The target is the BolA protein from Saccharomycetaceae, or possibly one domain of it: MRQPLIRNIIRMMSDSVPANKSIEGPIAKAISSKINGNFNELTKFEIYNDSYKHAGHHGMSESDNVTESHFRIELVTDEFKGIPLPKRHRIIFDLLSNEMDKIHALQIKARSQDEEARILAKSK

The starting binder is a 113-residue nanobody: EVQLVESGGGVVQPGGSLRLSCVASRIIFGISAMAWYRQTPGNQRDWLATIGILNSAKYADSVKGRFTVSRDNAKNTVYLQMNSLRPEDTALYYCRDNNYGYWGQGTLVTVSS

This is the structural model for those sequences.
Amino acid sequence: MRQPLIRNIIRMMSDSVPANKSIEGPIAKAISSKINGNFNELTKFEIYNDSYKHAGHHGMSESDNVTESHFRIELVTDEFKGIPLPKRHRIIFDLLSNEMDKIHALQIKARSQDEEARILAKSK
Amino acid sequence: EVQLVESGGGVVQPGGSLRLSCVASRIIFGISAMAWYRQTPGNQRDWLATIGILNSAKYADSVKGRFTVSRDNAKNTVYLQMNSLRPEDTALYYCRDNNYGYWGQGTLVTVSS
């Protein structure tokens, strides 16, 4: 019961889009543009700005970027078949090197369609 | 300096084959998806094929099954193998990099009997 209540609170928080949660900022747009432009068989792409979860942290006072500091991305493409996860992450970090210089953290979920289907089947 | 140079165009009979090359300069060297387009006079450039950074390929319906895109990253070169050519394939052919949006000067393909 506690997990559904927490998820309901998260849904309520997404009804307005403050700058530290928005994906309409320049860094989020650059990440999205590079991902969408460089993968042919991209069947899923999701991007989340998690900077709001880190608002008021002391470490961020040394950076001008308080609204686009923390991102998560999820990609699903069969282009990842046969490619080990560390190499998938290296490819994405290399592609996004300019954006990585401007943010504090990027979490990556990079899967093939088979891997995504197995995760979705387990979540039923 | 020019970043992309297409070559391999020429005159070929209907049903024939031709292979185009696109050499990317060292200035834009890196992992980038590369695409082929073509243009006839008075028209916008039509997308034909894209090869992704992991060597997957995607094609426009008009060329699917007849054209094959490939790449050789050691040579900074992308290829377009064109088979079963038709008169309507007559066009100026361009390559494009998807990260920076550079275009080559194009190479002319003429398909005529």

Numbering runs sequentially along each chain, without an antibody scheme. The site combines helical target residues, including G37, N38, E79, F80 and I91, with the target's loop residues F39 and N40. The nanobody meets it through its binding loops, CDR1, CDR2 and CDR3. All structures and effects on binding are computed estimates, not measurements.

## Step 1: A33T+S56A

A33 in CDR1 rests against target N38 and hydrogen-bonds to it through the backbone, while S56 in CDR2 bonds to target N40 and E79. The predicted consequence of A33T+S56A is weakened binding, so the start remains the running best. No reliable pose emerges. Losing the serine hydroxyl or crowding position 33 could be responsible.

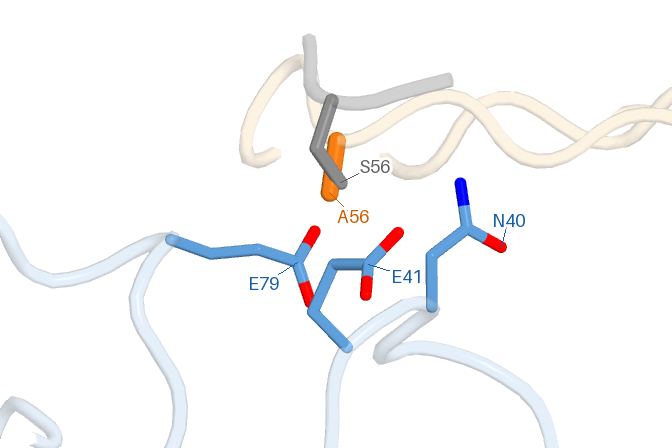
S56A overlaid on the earlier pose, with the old side chain gray, the new one orange, and target N40, E41 and E79 blue. In every panel, a dashed line is a polar contact in that particular model; the discussion ignores those that don't recur across predictions.

## Step 2: F29Y+I53V

F29 in CDR1 has no stable target contact, and I53 in CDR2 lies against target N38, F39 and I91. F29Y+I53V is predicted to be favorable for binding and is carried forward. Y29 also lacks a steady partner, and V53 retains only target I91, so the contacts do not explain the gain.

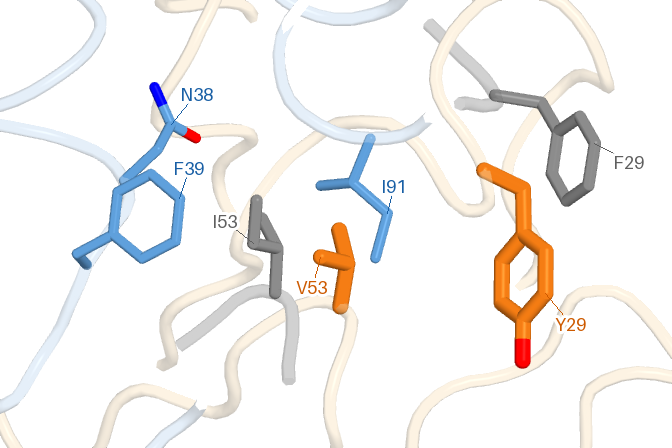
I53V and F29Y with target N38, F39 and I91.

## Step 3: A33G+A57T

A33 touches and bonds to target N38, while A57 in CDR2 grazes target N40. Predicted binding after A33G+A57T is improved, and both mutations are kept. G33 retains the backbone bond, and T57 stays peripheral. V53 gains a backbone-to-backbone hydrogen bond with target N38, and binder L54 reaches target F39. Removing the methyl at 33 may let CDR2 settle closer, although neither mutation is tested alone.

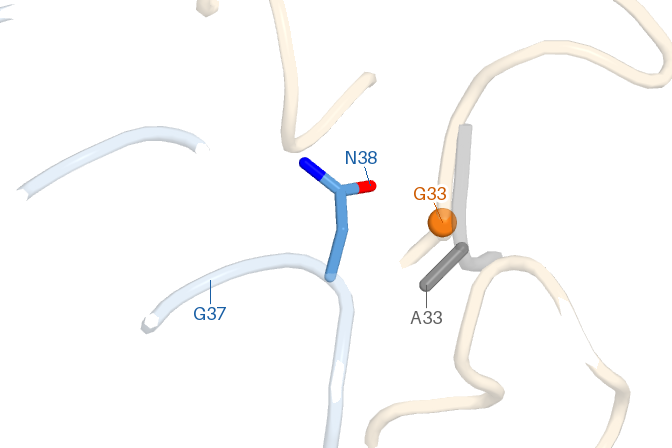
A33G with target G37 and N38.

## Step 4: N98R+Y100T

In CDR3, binder N98 hydrogen-bonds to the backbone of target G37, and Y100 brushes target K34 and N98. For N98R+Y100T versus the running best, the predicted advantage goes to the running best. R98 keeps the bond and leans on target G37, T100 loses contact, and binder N99 bonds to target K34. These added contacts leave the decline unexplained.

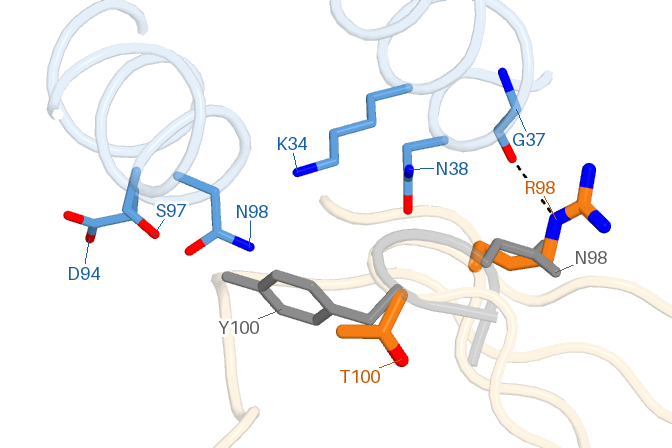
N98R and Y100T with target K34, G37, N38, D94, S97 and N98.

## Step 5: S32K+G33R

In CDR1, S32 lightly touches target N38 and L95, and the G33 backbone bonds to target N38. The expected consequence of S32K+G33R is greatly weakened binding, and the pair is dropped. The variant cannot be placed with confidence. Long, charged side chains probably find no room so near the helix.

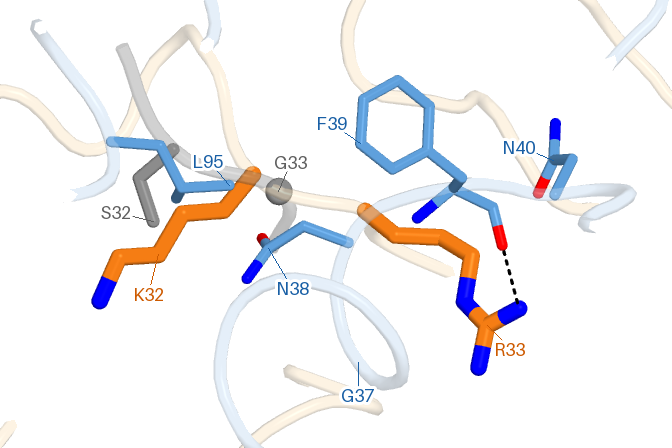
G33R and S32K with target G37, N38, F39, N40 and L95.

## Step 6: Y29F+N55G

Neither Y29 in CDR1 nor N55 in CDR2 holds a steady target contact. Y29F+N55G is computed to be unfavorable for binding and is discarded. The replacements also lack steady partners, so contacts offer no explanation. The lost hydroxyl or a more flexible CDR2 might matter.

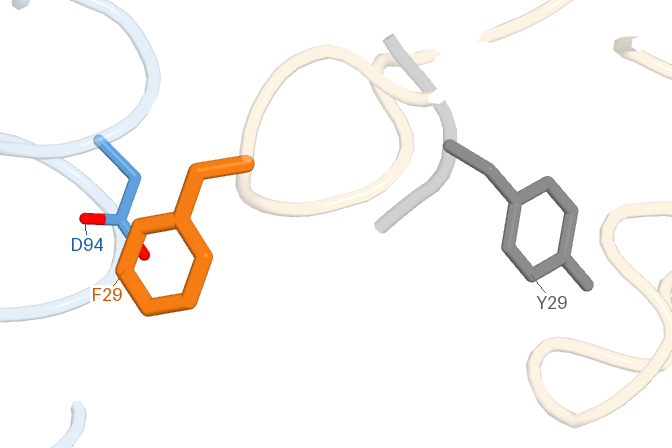
Y29F near target D94, with the old binder overlaid on the new pose.

## Step 7: S56G+T57A

S56 hydrogen-bonds through its side chain to target N40 and E79, while T57 skims target N40. Modelled binding after S56G+T57A is reduced, and the running best stands. G56 bonds to both residues through its backbone only, and A57 remains marginal. As in step 1, the missing hydroxyl is a plausible cost.

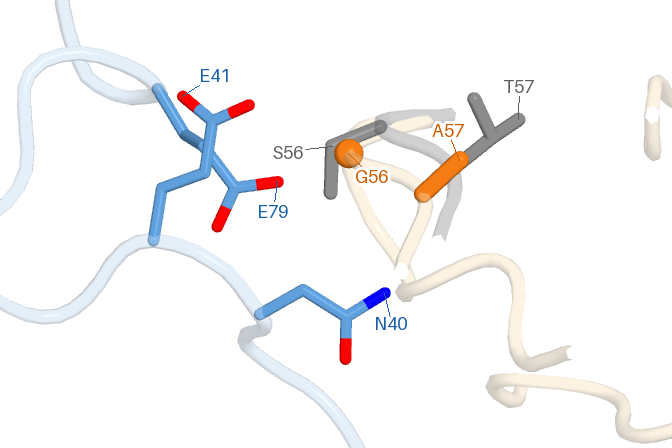
S56G and T57A with target N40, E41 and E79.

## Step 8: I28P+Y100N

I28 in CDR1 has no consistent partner, and Y100 only grazes target K34 and N98. Against the running best, I28P+Y100N has the predicted binding advantage and is adopted. Neither new residue contacts the target steadily, and binder I31 loses its packing against target D94. The contacts do not account for the gain, though proline may restrain CDR1.

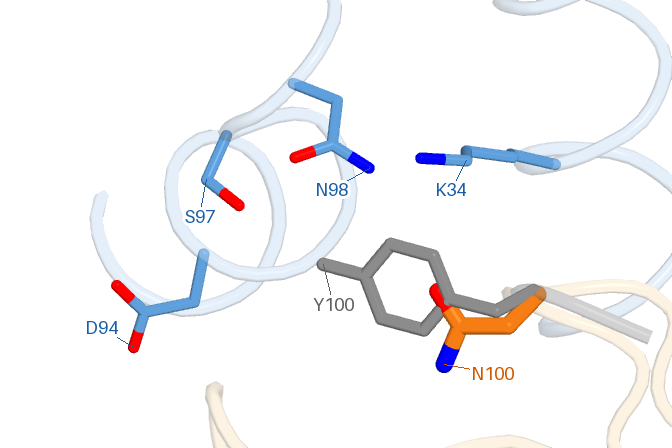
Y100N with target K34, D94, S97 and N98.

## Step 9: G52S+V53I

In CDR2, G52 brushes target N38 and N40, and V53 now nestles among target N38, F39, I91 and L95. G52S+V53I weakens predicted binding and is not kept. S52 meets target F39 and N40 and bonds to target E79, while binder S56 loses its bond to that glutamate. I53 loses target L95. The serines may compete, and isoleucine may fit less well.

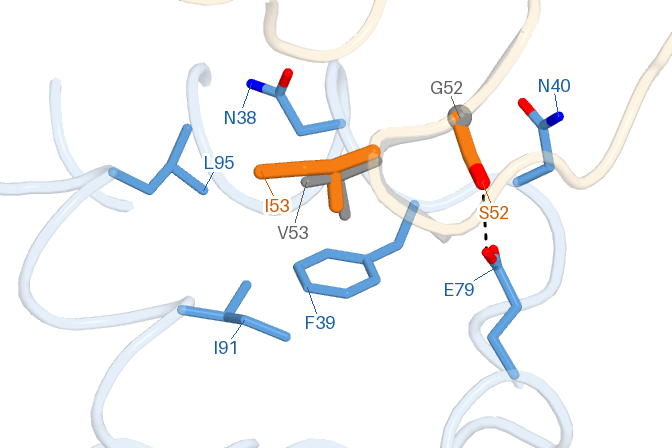
V53I and G52S with target N38, F39, N40, E79, I91 and L95, the old binder overlaid on the new pose.

## Step 10: G33Y+L54P

G33 bonds to target N38, and L54 in CDR2 covers target F39, E79, F80, I83 and I91. G33Y+L54P is predicted to be strongly unfavorable and is dropped. The pose shifts, with Y33 against target G37, N38 and L95, and P54 retaining only target I83 and I91. New hydrogen bonds form, but the backbone bonds from binder positions 33, 50 and 53 disappear. Tyrosine may wedge the surfaces apart, and proline may distort CDR2.

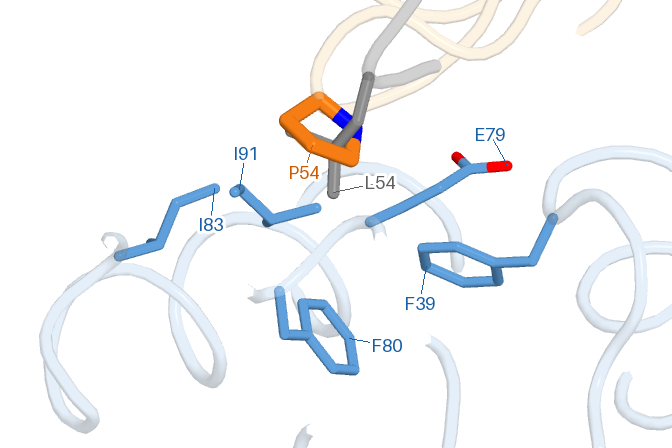
L54P with target F39, E79, F80, I83 and I91.

## Step 11: I31L+K58D

I31 in CDR1 just reaches target L95, and K58 in CDR2 rests on target N40. Expected binding after I31L+K58D is improved, making this the running best. L31 has no stable contact, D58 still meets target N40, and binder S56 gains contact with target E41. A negative charge may suit nearby target R2 better than lysine does, but no salt bridge is evident and the mutations are not separated.

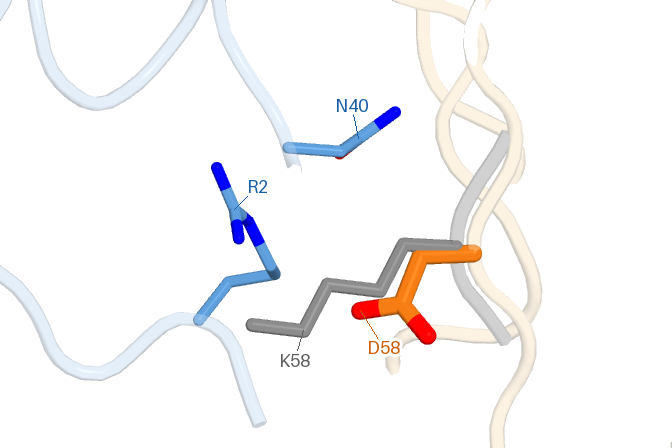
K58D with target R2 and N40.

## Step 12: S32G+S56T

S32 skims target N38 and L95, while S56 bonds to target N40 and E79 and touches target E41. Compared with S32G+S56T, the running best holds the predicted advantage. G32 stays marginal, and T56 keeps the hydrogen bonds but loses target E41. Binder N99 gains packing against target N38. A hydroxyl at 56 thus seems no guarantee: threonine's branching or a looser CDR1 may carry a cost.

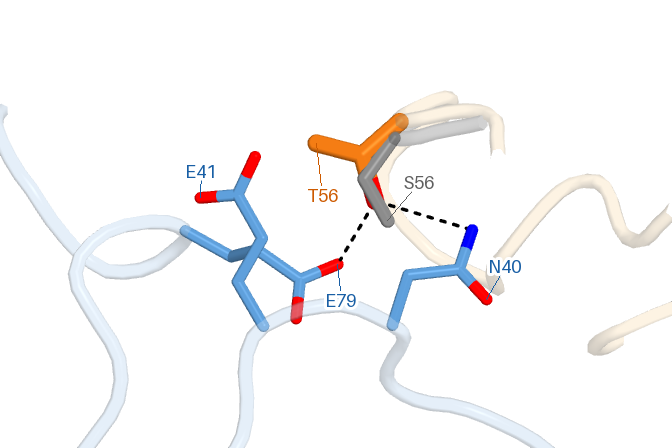
S56T with target N40, E41 and E79.

## Step 13: I51L+V53I

I51 in CDR2 grazes target N40, and V53 contacts target N38, F39, I91 and L95. The computed consequence of I51L+V53I is much weaker binding, and the pair is discarded. L51 stays peripheral, while I53 loses target I91 and L95. Binder Y29 and L54 lose target D94 and I91 respectively, and binder N99 loses its bond to target N38. Small changes in shape appear to unsettle the wider interface.

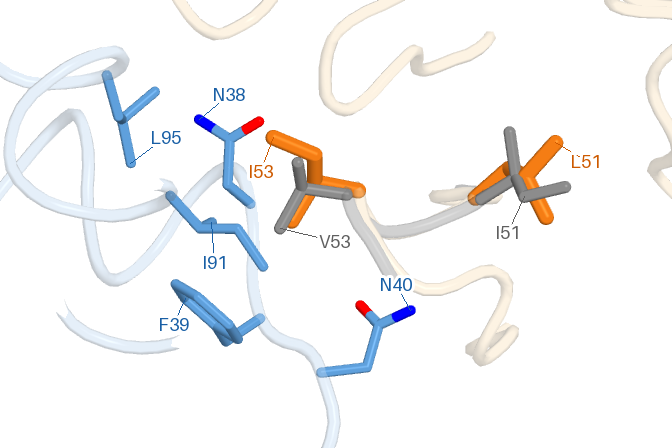
V53I and I51L with target N38, F39, N40, I91 and L95.

## Step 14: G33H+N99L

G33 bonds to target N38. N99 in CDR3 lies against target K34 and L95, bonding to the backbone of the latter and to target N38. G33H+N99L is modelled as highly unfavorable and is dropped. No dependable pose results. Histidine probably crowds the helix, and leucine's side chain cannot replace the amide's hydrogen bonds.

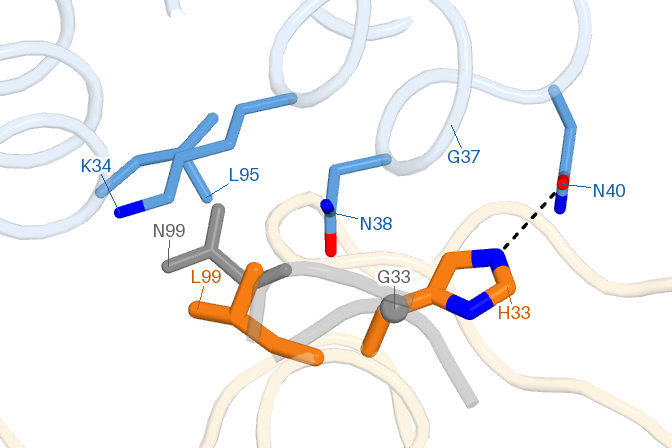
N99L and G33H with target K34, G37, N38, N40 and L95.

## Step 15: Y29R+L54K

Y29 now rests against target D94 and S97, and L54 against target F39, E79, F80 and I91. Predicted binding after Y29R+L54K is sharply reduced, leaving the running best unchanged. The variant's placement is uncertain. Despite the acidic neighbours, burying lysine in a largely hydrophobic patch may be costly, as may losing the tyrosine ring.

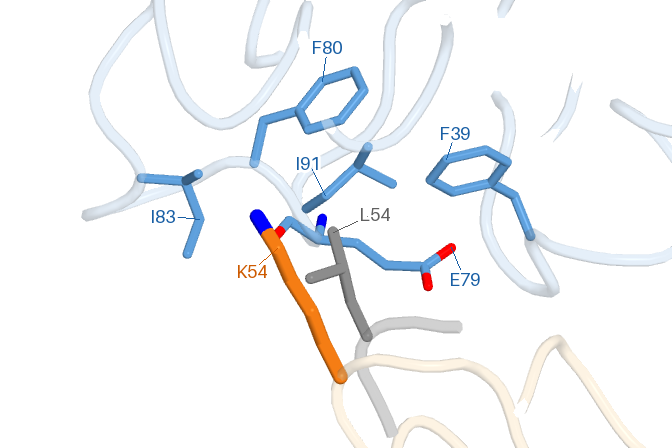
L54K overlaid on the earlier pose, with target F39, E79, F80, I83 and I91.

## Step 16: G33V+N99H

G33 and N99 both hydrogen-bond to target N38, and N99 also engages target K34 and L95. Against G33V+N99H, the running best keeps a large predicted advantage. No trustworthy pose is found. Valine may be too bulky at 33, and histidine may not reproduce asparagine's bonding geometry.

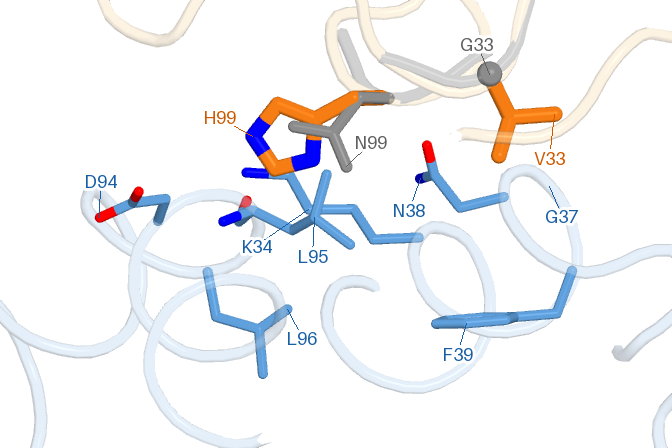
N99H and G33V overlaid on the earlier pose, with target residues including K34, G37, N38 and L95.

## Step 17: S32A+L54T

S32 brushes target N38 and L95, and L54 sits on target F39, E79, F80 and I91. The predicted consequence of S32A+L54T is roughly preserved binding, and the running best stays. A32 remains marginal. T54 touches target F39, E79 and I83 and hydrogen-bonds to the glutamate, which may offset the lost hydrophobic contact.

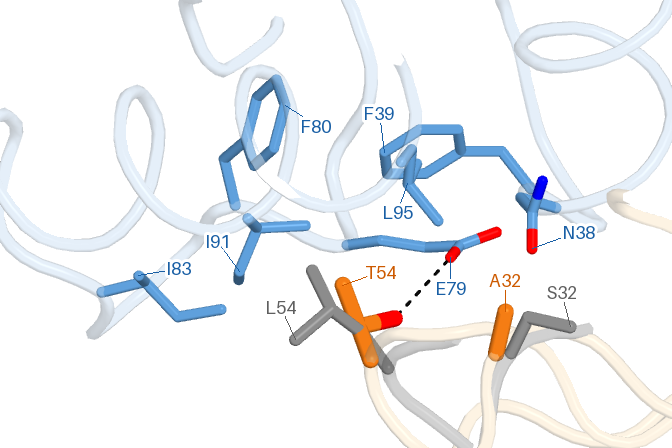
L54T and S32A with target N38, F39, E79, F80, I83, I91 and L95.

## Step 18: Y29N+T50D

Y29 lies against target D94 and S97, and T50 in CDR2 bonds through its backbone to target N40. Y29N+T50D is expected to be very unfavorable for binding and is not kept. The pose is unresolved. A buried charge at 50 or the loss of the ring at 29 could explain the result.

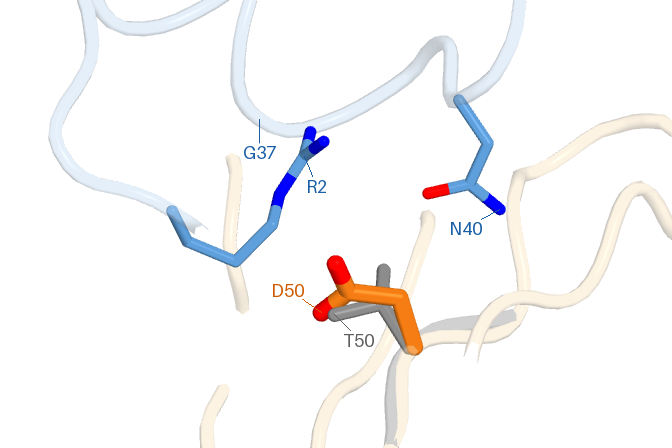
T50D overlaid on the earlier pose, with target R2, G37 and N40.

## Step 19: T50Y+N99K

T50 bonds to target N40, and N99 to target N38 and L95. Computed binding after T50Y+N99K is greatly reduced, and the pair is dropped. The nanobody finds no convincing position. Tyrosine may overfill its space, while lysine removes the amide and may repel target K34.

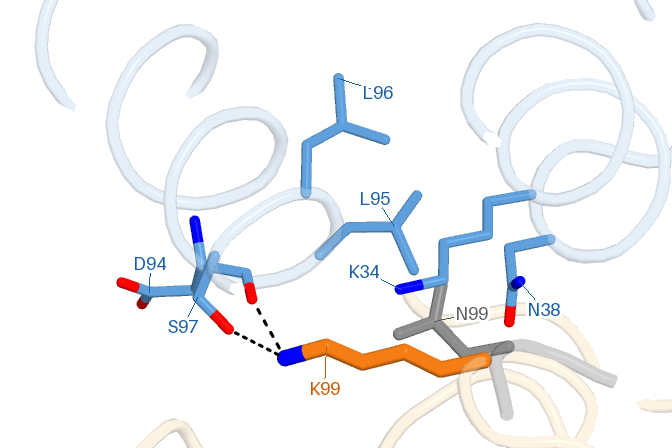
N99K with target K34, N38, D94, L95, L96 and S97.

## The resulting design

The overall best is the design from step 11: EVQLVESGGGVVQPGGSLRLSCVASRIPYGLSGMAWYRQTPGNQRDWLATIGVLNSTDYADSVKGRFTVSRDNAKNTVYLQMNSLRPEDTALYYCRDNNNGYWGQGTLVTVSS

It carries I28P+F29Y+I31L+A33G+I53V+A57T+K58D+Y100N. It is predicted to bind far better than the start, with a confidently modelled interface.

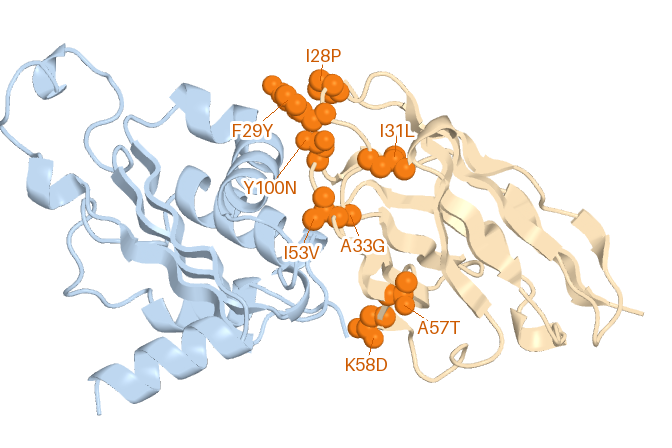
The final complex, with the target pale blue, the binder pale orange and side chains that differ from the start as orange spheres.

## What the target favors

The predictions favor a close backbone approach, with binder positions 33 and 53 bonding to target N38, and 50 and 56 to target N40. Because mutations come in pairs, individual preferences are inferences.

In the binder, glycine appears best at 33, and valine at 53 suits the hydrophobic surface of target F39, I91 and L95. Position 54 accepts leucine, or threonine that bonds to target E79. Serine at 56 and asparagines at binder positions 98 and 99 supply compact hydrogen-bonding groups. Around this core, binder Y29 meets target D94 and S97, D58 meets target N40, and framework W47 meets target R2.

The predictions disfavor bulk at binder position 33, isoleucine at 53, lysine or proline at 54, aspartate or tyrosine at 50, and the tested replacements of Y29, S56 and N99. Extra contacts alone do not ensure better predicted binding, so the safer course is to preserve the close fit around target N38 and N40.